User: The target is a desulfoferrodoxin ferrous iron-binding domain-containing protein from Methanosarcina.

Target sequence: MAEEKINKPSDSKNLTEGEKKHVPAIHVPKTIIAGEPFDVIVEVGLIPHVMEEKHHIEWIELYLNDKKIGKVELSLHKNKKAEATFTVEADKSLAEKESKLRALESCNIHGLWEEFMTIRMS

Starting minibinder: QDLEYSLNRAYSLIVEGRSRENILAVLARAHGISVATARRIYRRFKREYEREFGLGRFARRRRQ

Predicted starting complex, target first:
């Protein structure tokens, strides 16, 4: 059950073309205020992944400080791009602290991929 | 080709209020360049794009 491997680039500074299409890209607002909701956009990948019947991204998950924020199931009828938007409500106590966002996604062919981003809330 | 796509996407996300710092880091990583290079390329793209189309970040909203 916990045997699925999460793929990571072998060299974080020199990605293959396949890795570029699978590493999620996380986009946050320029200003994040703890205690106020904000939207996080996750695209797969750093450059666009295809969304075709034989090869597509199945879902995207977002975590804040290891707590699951949500999961978006993608479908070929609804999603021309492998992209999801999450509304995050972070506790006010996180103000002036570093927090960690984590995006996780599943490709039906190439498995699970993740990316992290450190953010600081006001 | 992919770079042009990435620059247009970065511009749209930044105009929509996303973090420029994080977007430039994604651009740099996607294209195997430094963040400094990505910033320089993005600034040039933005300047040329807005000049060519007569756009400012808030030009039309502030014409009154």
């Amino acid at each position: 059950m916990a045997e699925e491997k999460i793929n990571k680039p072998s060299d974080s500074k020199n990605l293959t073309e396949g890795e570029k299409k699978h590493v999620p890209a996380i986009h946050v607002p320029k200003t994040i205020i703890a205690g106020e909701p904000f939207d996080v956009i996750v695209e797969v990948g750093l450059i666009p992944h295809v969304m075709e019947e034989k090869h597509h991204i199945e879902w995207i998950e977002l975590y804040l400080n290891d707590k699951k924020i949500g999961k978006v199931e993608l479908s070929l009828h609804k999603n021309k791009k492998a992209e999801a938007t999450f509304t995050v409500e972070a506790d006010k106590s996180l103000a002036e602290k570093e927090s960690k966002l984590r995006a996780l996604e599943s490709c039906n062919i190439h498995g699970l991929w993740e990316e992290f981003m450190t953010i600081r809330m006001s | 080709q992919d770079l042009e796509y990435s620059l247009n996407r970065a511009y749209s996300l930044i105009v929509e209020g996303r973090s420029r710092e994080n977007i430039l880091a994604v651009l740099a990583r996607a294209h195997g360049i430094s963040v400094a290079t990505a910033r320089r390329i993005y600034r040039r793209f933005k300047r040329e794009y807005e000049r060519e189309f007569g756009l400012g970040r808030f030009a039309r909203r502030r014409r009154q």

Reply: All structures and outcomes here are computed predictions, untested by experiment.

User: What does A30W, in the binder's second helix, do?

Reply: This variant is predicted to bind far worse than the starting design, which remains the reference. A30 rests against target L46 and hydrogen-bonds through its backbone to target K20. With tryptophan, the binder cannot be placed reliably, suggesting too little room for a large ring.

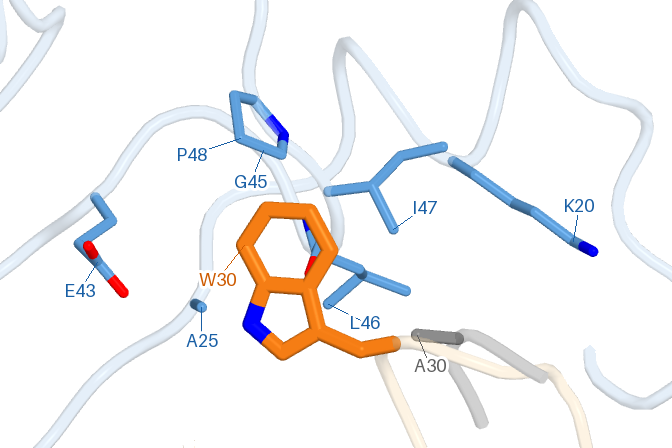
A30W overlaid on the reference pose, with the old side chain gray, the new one orange and target residues, including K20 and L46, blue. Here and below, any dashes link polar atoms that lie close in one sampled model; the description keeps to bonds found in a majority of the models.

User: How about Y5I in the first helix with R29M in the second?

Reply: The pair is expected to hurt badly. In the reference, Y5 lies against target P48, while R29 touches target L15 and L46 and forms a salt bridge with E115. The variant has no dependable pose, and either replacement could be responsible.

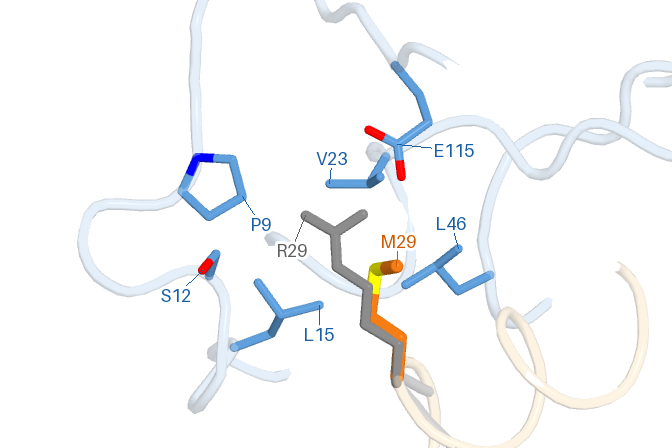
R29M overlaid on the reference pose near target L15, L46 and E115.

User: And N22S with V26M, both in the second helix?

Reply: The predicted effect is strongly negative. N22 ordinarily meets target M117, and V26 meets target A25. Shortening one side chain while lengthening the other may spoil that fit, but the new arrangement is too uncertain to tell.

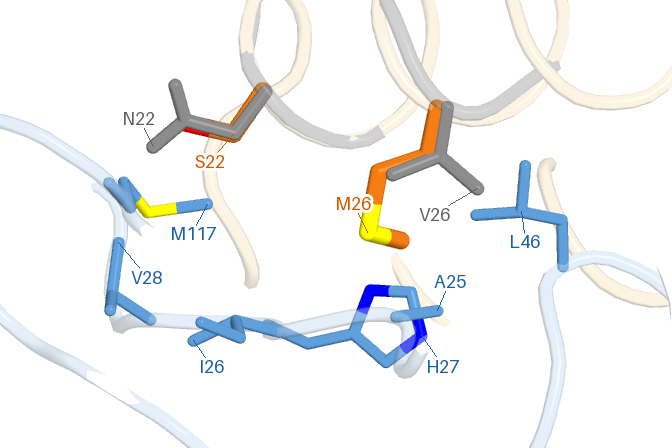
N22S and V26M overlaid on the reference pose near target A25, H27 and M117.

User: What about R9K in the first helix?

Reply: It is expected to be a much weaker binder. R9 forms salt bridges with target E43 and E83, despite the target's positive K81 nearby. Lysine keeps the charge but yields no reliable pose, so arginine's reach and broad hydrogen-bonding tip probably matter.

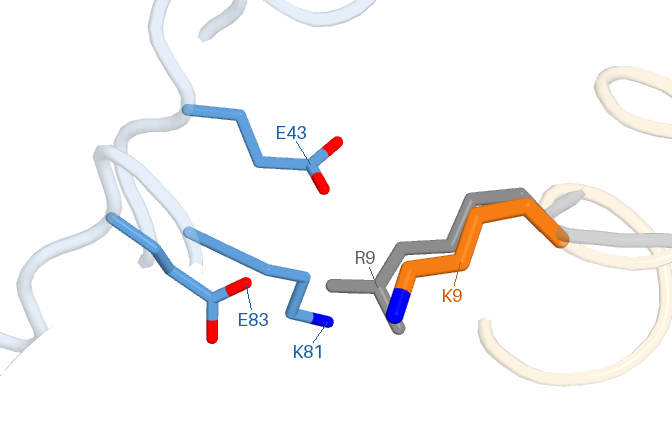
R9K overlaid on the reference pose beside target E43, K81 and E83.

User: What happens with G17V, in the loop between those helices?

Reply: Predicted binding is far worse. G17 makes a backbone hydrogen bond with target K30, and with valine the binder's placement becomes uncertain. A side chain branched so near the backbone may disfavor the loop's shape.

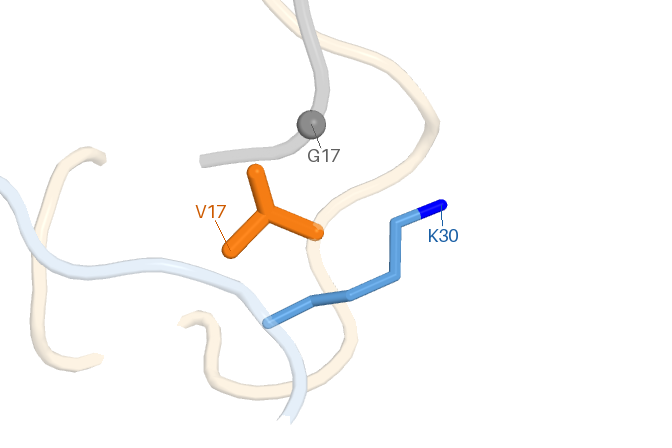
G17V overlaid on the reference pose beside target K30.

User: How does I23V, in the second helix, fare?

Reply: It is predicted to bind better and becomes the reference. Isoleucine and the slightly smaller valine both only graze target H27, so the contacts do not explain the gain.

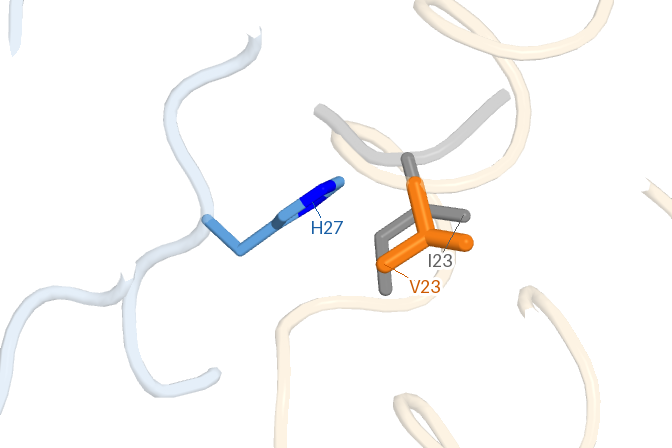
I23V beside target H27.

User: From there, what do R18E in the loop and V26A do?

Reply: Together they are expected to hurt severely. R18 lies across target H27, V28, P29 and I41 and hydrogen-bonds to the backbone of D39, while V26 contacts target A25 and H27. No clear pose emerges for the variant. Glutamate may repel target D39 and alanine offers less nonpolar surface, but their effects cannot be separated.

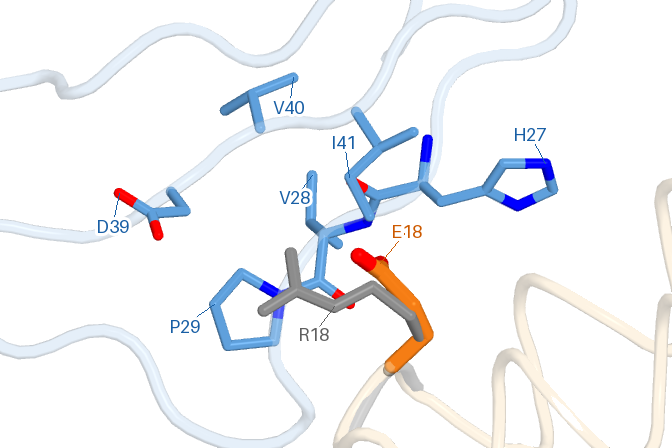
R18E overlaid on the reference pose near target H27, P29, D39 and I41.

User: What about R29Q alone?

Reply: This variant is predicted to bind much worse. R29 leans on target L46 and pairs with target E115. Glutamine is polar but cannot form a salt bridge, which may be why the binder has no settled position.

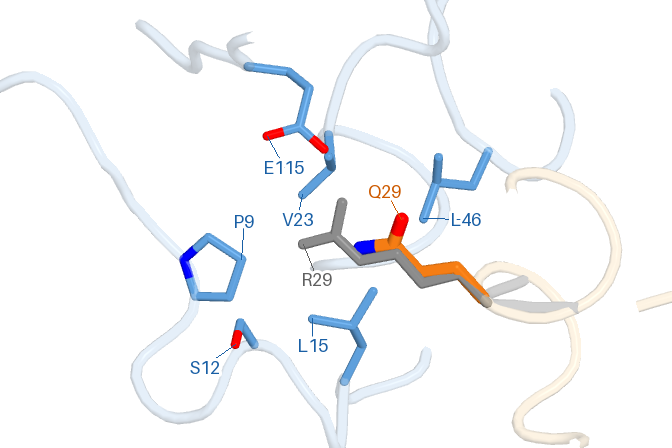
R29Q overlaid on the reference pose near target L46 and E115.

User: And R29G?

Reply: Again the predicted effect is strongly negative, with no trustworthy pose. Glycine removes the side chain that reaches target L46 and E115, and it also tends to destabilize helices.

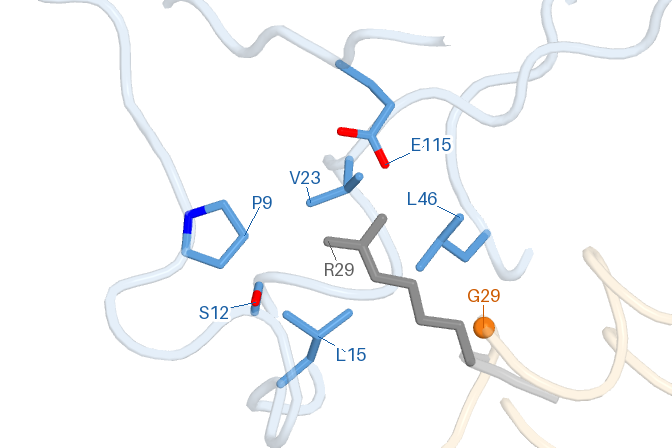
R29G overlaid on the reference pose near target L46 and E115.

User: What comes of R9E with L13H, both in the first helix?

Reply: The variant is expected to be a weaker binder. E9 gives up the salt bridges to target E43 and E83 for one with K81, and sits near the like charge of E43. H13 keeps leucine's contact with target H27 and adds a hydrogen bond to E43. The new bonds apparently compensate only in part.

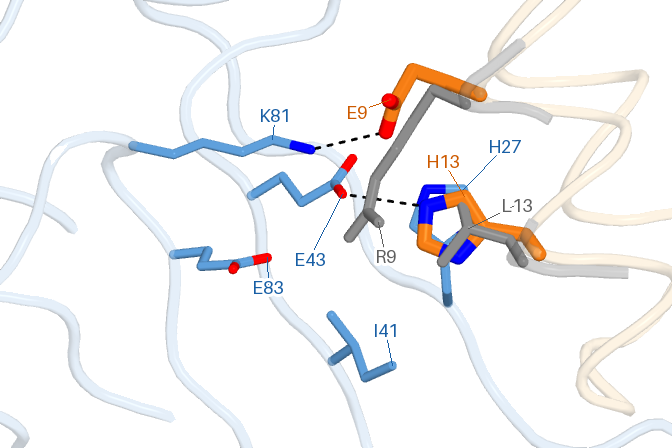
R9E and L13H with target H27, E43, K81 and E83.

User: How does R9Y compare with the reference?

Reply: It is predicted to bind far worse, and its placement is unresolved. Tyrosine is large and can hydrogen-bond, but it lacks the positive charge that seems to suit target E43 and E83.

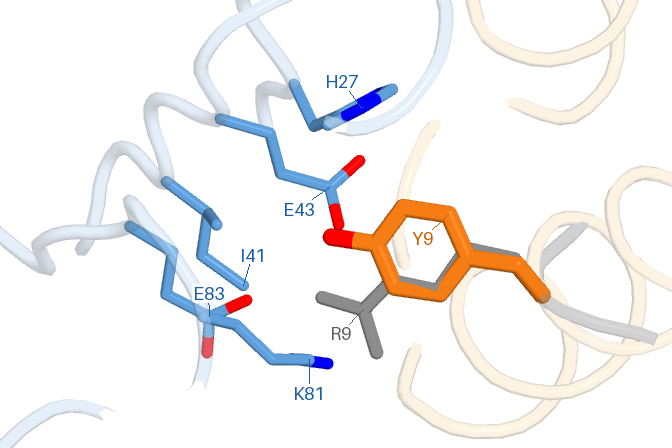
R9Y overlaid on the reference pose near target E43, K81 and E83.

User: What about R18Y together with R63Q, in the third helix?

Reply: This pair is expected to help, and both replacements join the reference. Y18 keeps arginine's contacts with target H27, V28, P29 and I41, though the hydrogen bond to D39 goes, as does the packing of binder S19 against target V28. An aromatic ring plausibly suits this largely nonpolar patch. Neither R63 nor Q63 contacts the target consistently, but the gain cannot be assigned to Y18 alone.

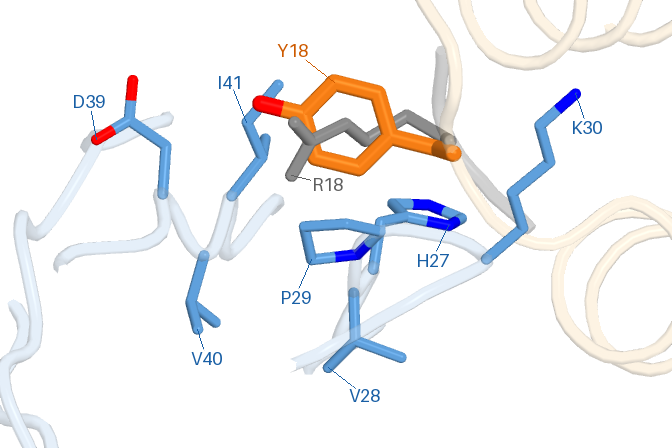
R18Y with target H27, V28, P29, D39 and I41.

User: What does G17Y do?

Reply: Predicted binding is about unchanged, so the reference keeps glycine. Y17 makes the same backbone hydrogen bond with target K30. Since a large ring is tolerated here, valine's problem is more likely its branching than its size.

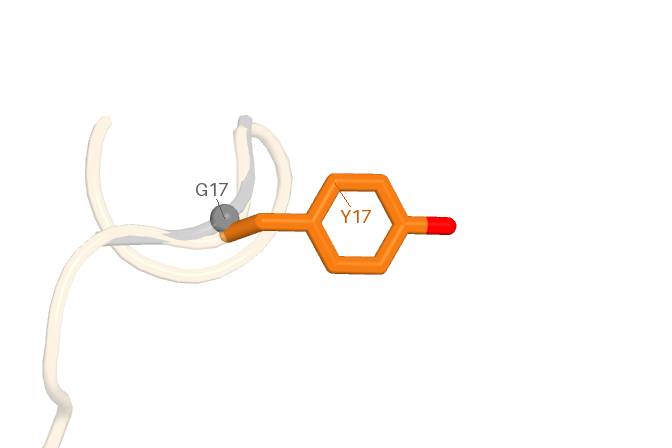
G17Y, with no target residue near enough to be drawn.

User: And A30M with G32A, in the loop after the second helix?

Reply: The predicted effect is strongly negative. M30 retains the contacts with target K20 and L46 and also reaches I47, while binder position 32 goes from brushing target K20 to brushing K13. Elsewhere, binder S19 regains its packing with target V28, but binder Y5 loses a hydrogen bond to target K81, and binder R9 fits less closely against target E43. Methionine may nudge the binder out of place, although G32A could contribute.

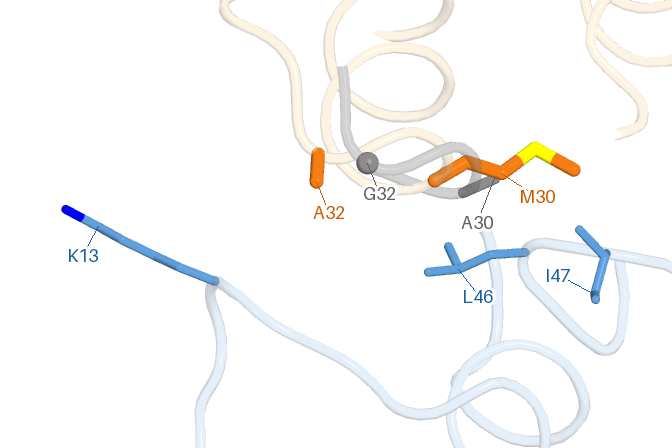
A30M and G32A with target K13, L46 and I47.

User: How about R9A with Y18D?

Reply: A much weaker binder is expected, with no well-defined pose. Alanine cannot make R9's salt bridges to target E43 and E83, and aspartate puts a short, charged group where Y18 covers target H27, V28, P29 and I41. Either loss might be enough.

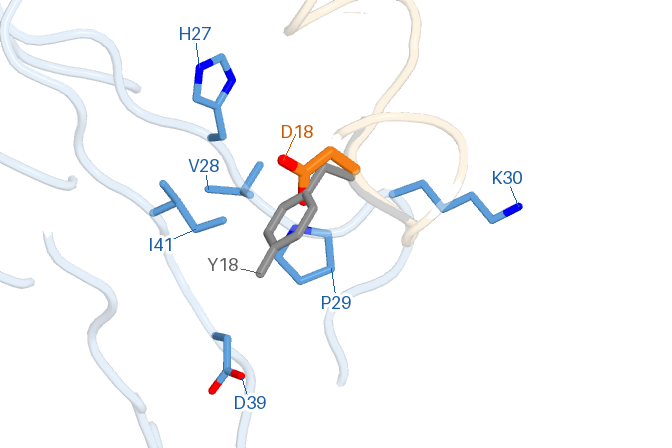
Y18D overlaid on the reference pose near target H27, V28, P29 and I41.

User: What is the effect of D2M, early in the first helix?

Reply: The predicted effect is positive, making this the new reference. D2 has no consistent partner in the previous reference, whereas M2 settles against target I47. Its flexible, nonpolar side chain probably extends the hydrophobic interface.

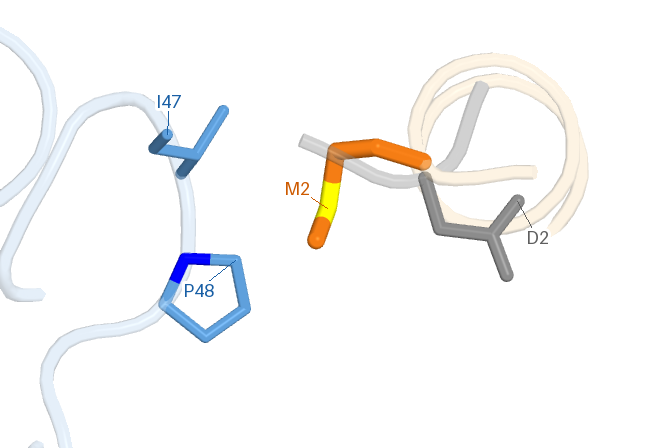
D2M beside target I47 and P48.

User: What about A30V?

Reply: It is expected to hurt greatly. Alanine's contacts with target K20 and L46 give way to an uncertain pose. Taken with the tryptophan and methionine variants, this suggests that even modest extra bulk fits poorly here.

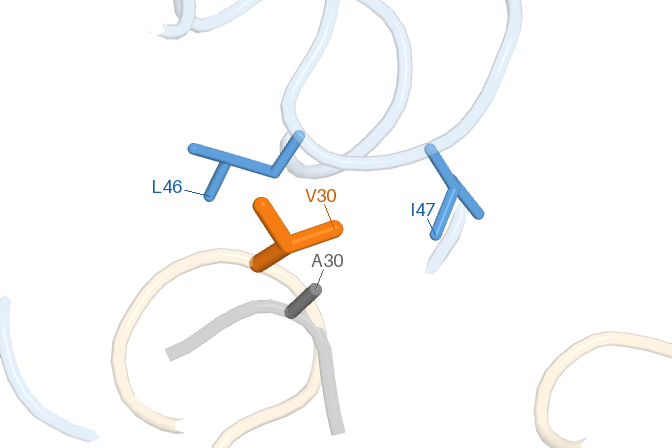
A30V overlaid on the reference pose beside target L46 and I47.

User: How does R29N fare?

Reply: It is predicted to bind far worse and cannot be positioned with confidence. Short, neutral asparagine presumably replaces neither arginine's contact with target L46 nor its salt bridge to target E115.

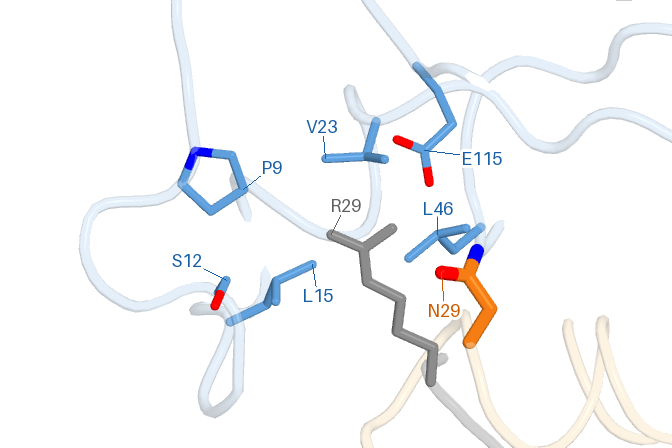
R29N overlaid on the reference pose near target L46 and E115.

User: And R9M?

Reply: This is expected to be a far weaker binder. The pose changes, with M9 lying against target A25 and H27, whereas R9 pairs with target E43 and E83. Those salt bridges may therefore help set the binder's orientation.

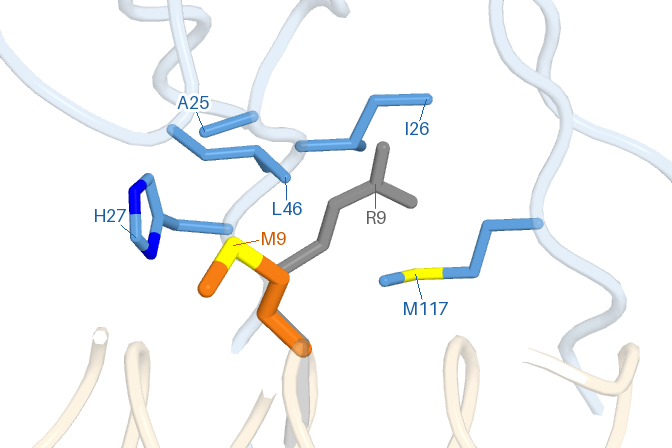
R9M near target A25 and H27, with the reference binder overlaid on the new pose.

User: Which design is best overall?

Reply: The one carrying D2M, R18Y, I23V and R63Q. It is predicted to bind far better than the starting design, and its interface is modelled with confidence.

Final sequence: QMLEYSLNRAYSLIVEGYSRENVLAVLARAHGISVATARRIYRRFKREYEREFGLGRFARRRQQ

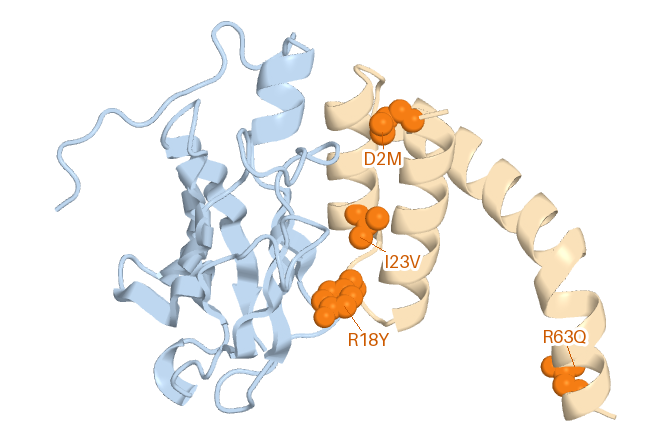
The final complex, with the target pale blue, the binder pale orange and the side chains from D2M, R18Y, I23V and R63Q as orange spheres.

User: What does this target want from a binder?

Reply: The predictions favor two binder arginines facing acidic sites: R9 at target E43 and E83, and R29 at target E115 and the neighboring L46. Every variant that replaces either is predicted to bind worse, even with lysine at position 9.

Around them, the favored contacts are largely nonpolar. In the first helix, M2, Y5 and L13 meet target I47, P48 and H27, respectively, and Y5 also hydrogen-bonds to target K81. In the second, N22 meets target M117, V26 meets target A25 and H27, and the small A30 fits against target L46. Valine is preferred to isoleucine at binder position 23. Binder positions 5, 13, 22 and 26 change only in paired replacements, so their individual needs are less certain.

In the binder's loop, the predictions favor backbone hydrogen bonds from G17 and S19 to target K30 and V28, with a large side chain such as tyrosine at position 18 covering target H27, V28, P29 and I41. They argue against losing either arginine, placing valine at binder position 17 or enlarging A30, and, on the evidence of paired replacements, against an acidic residue at binder position 18.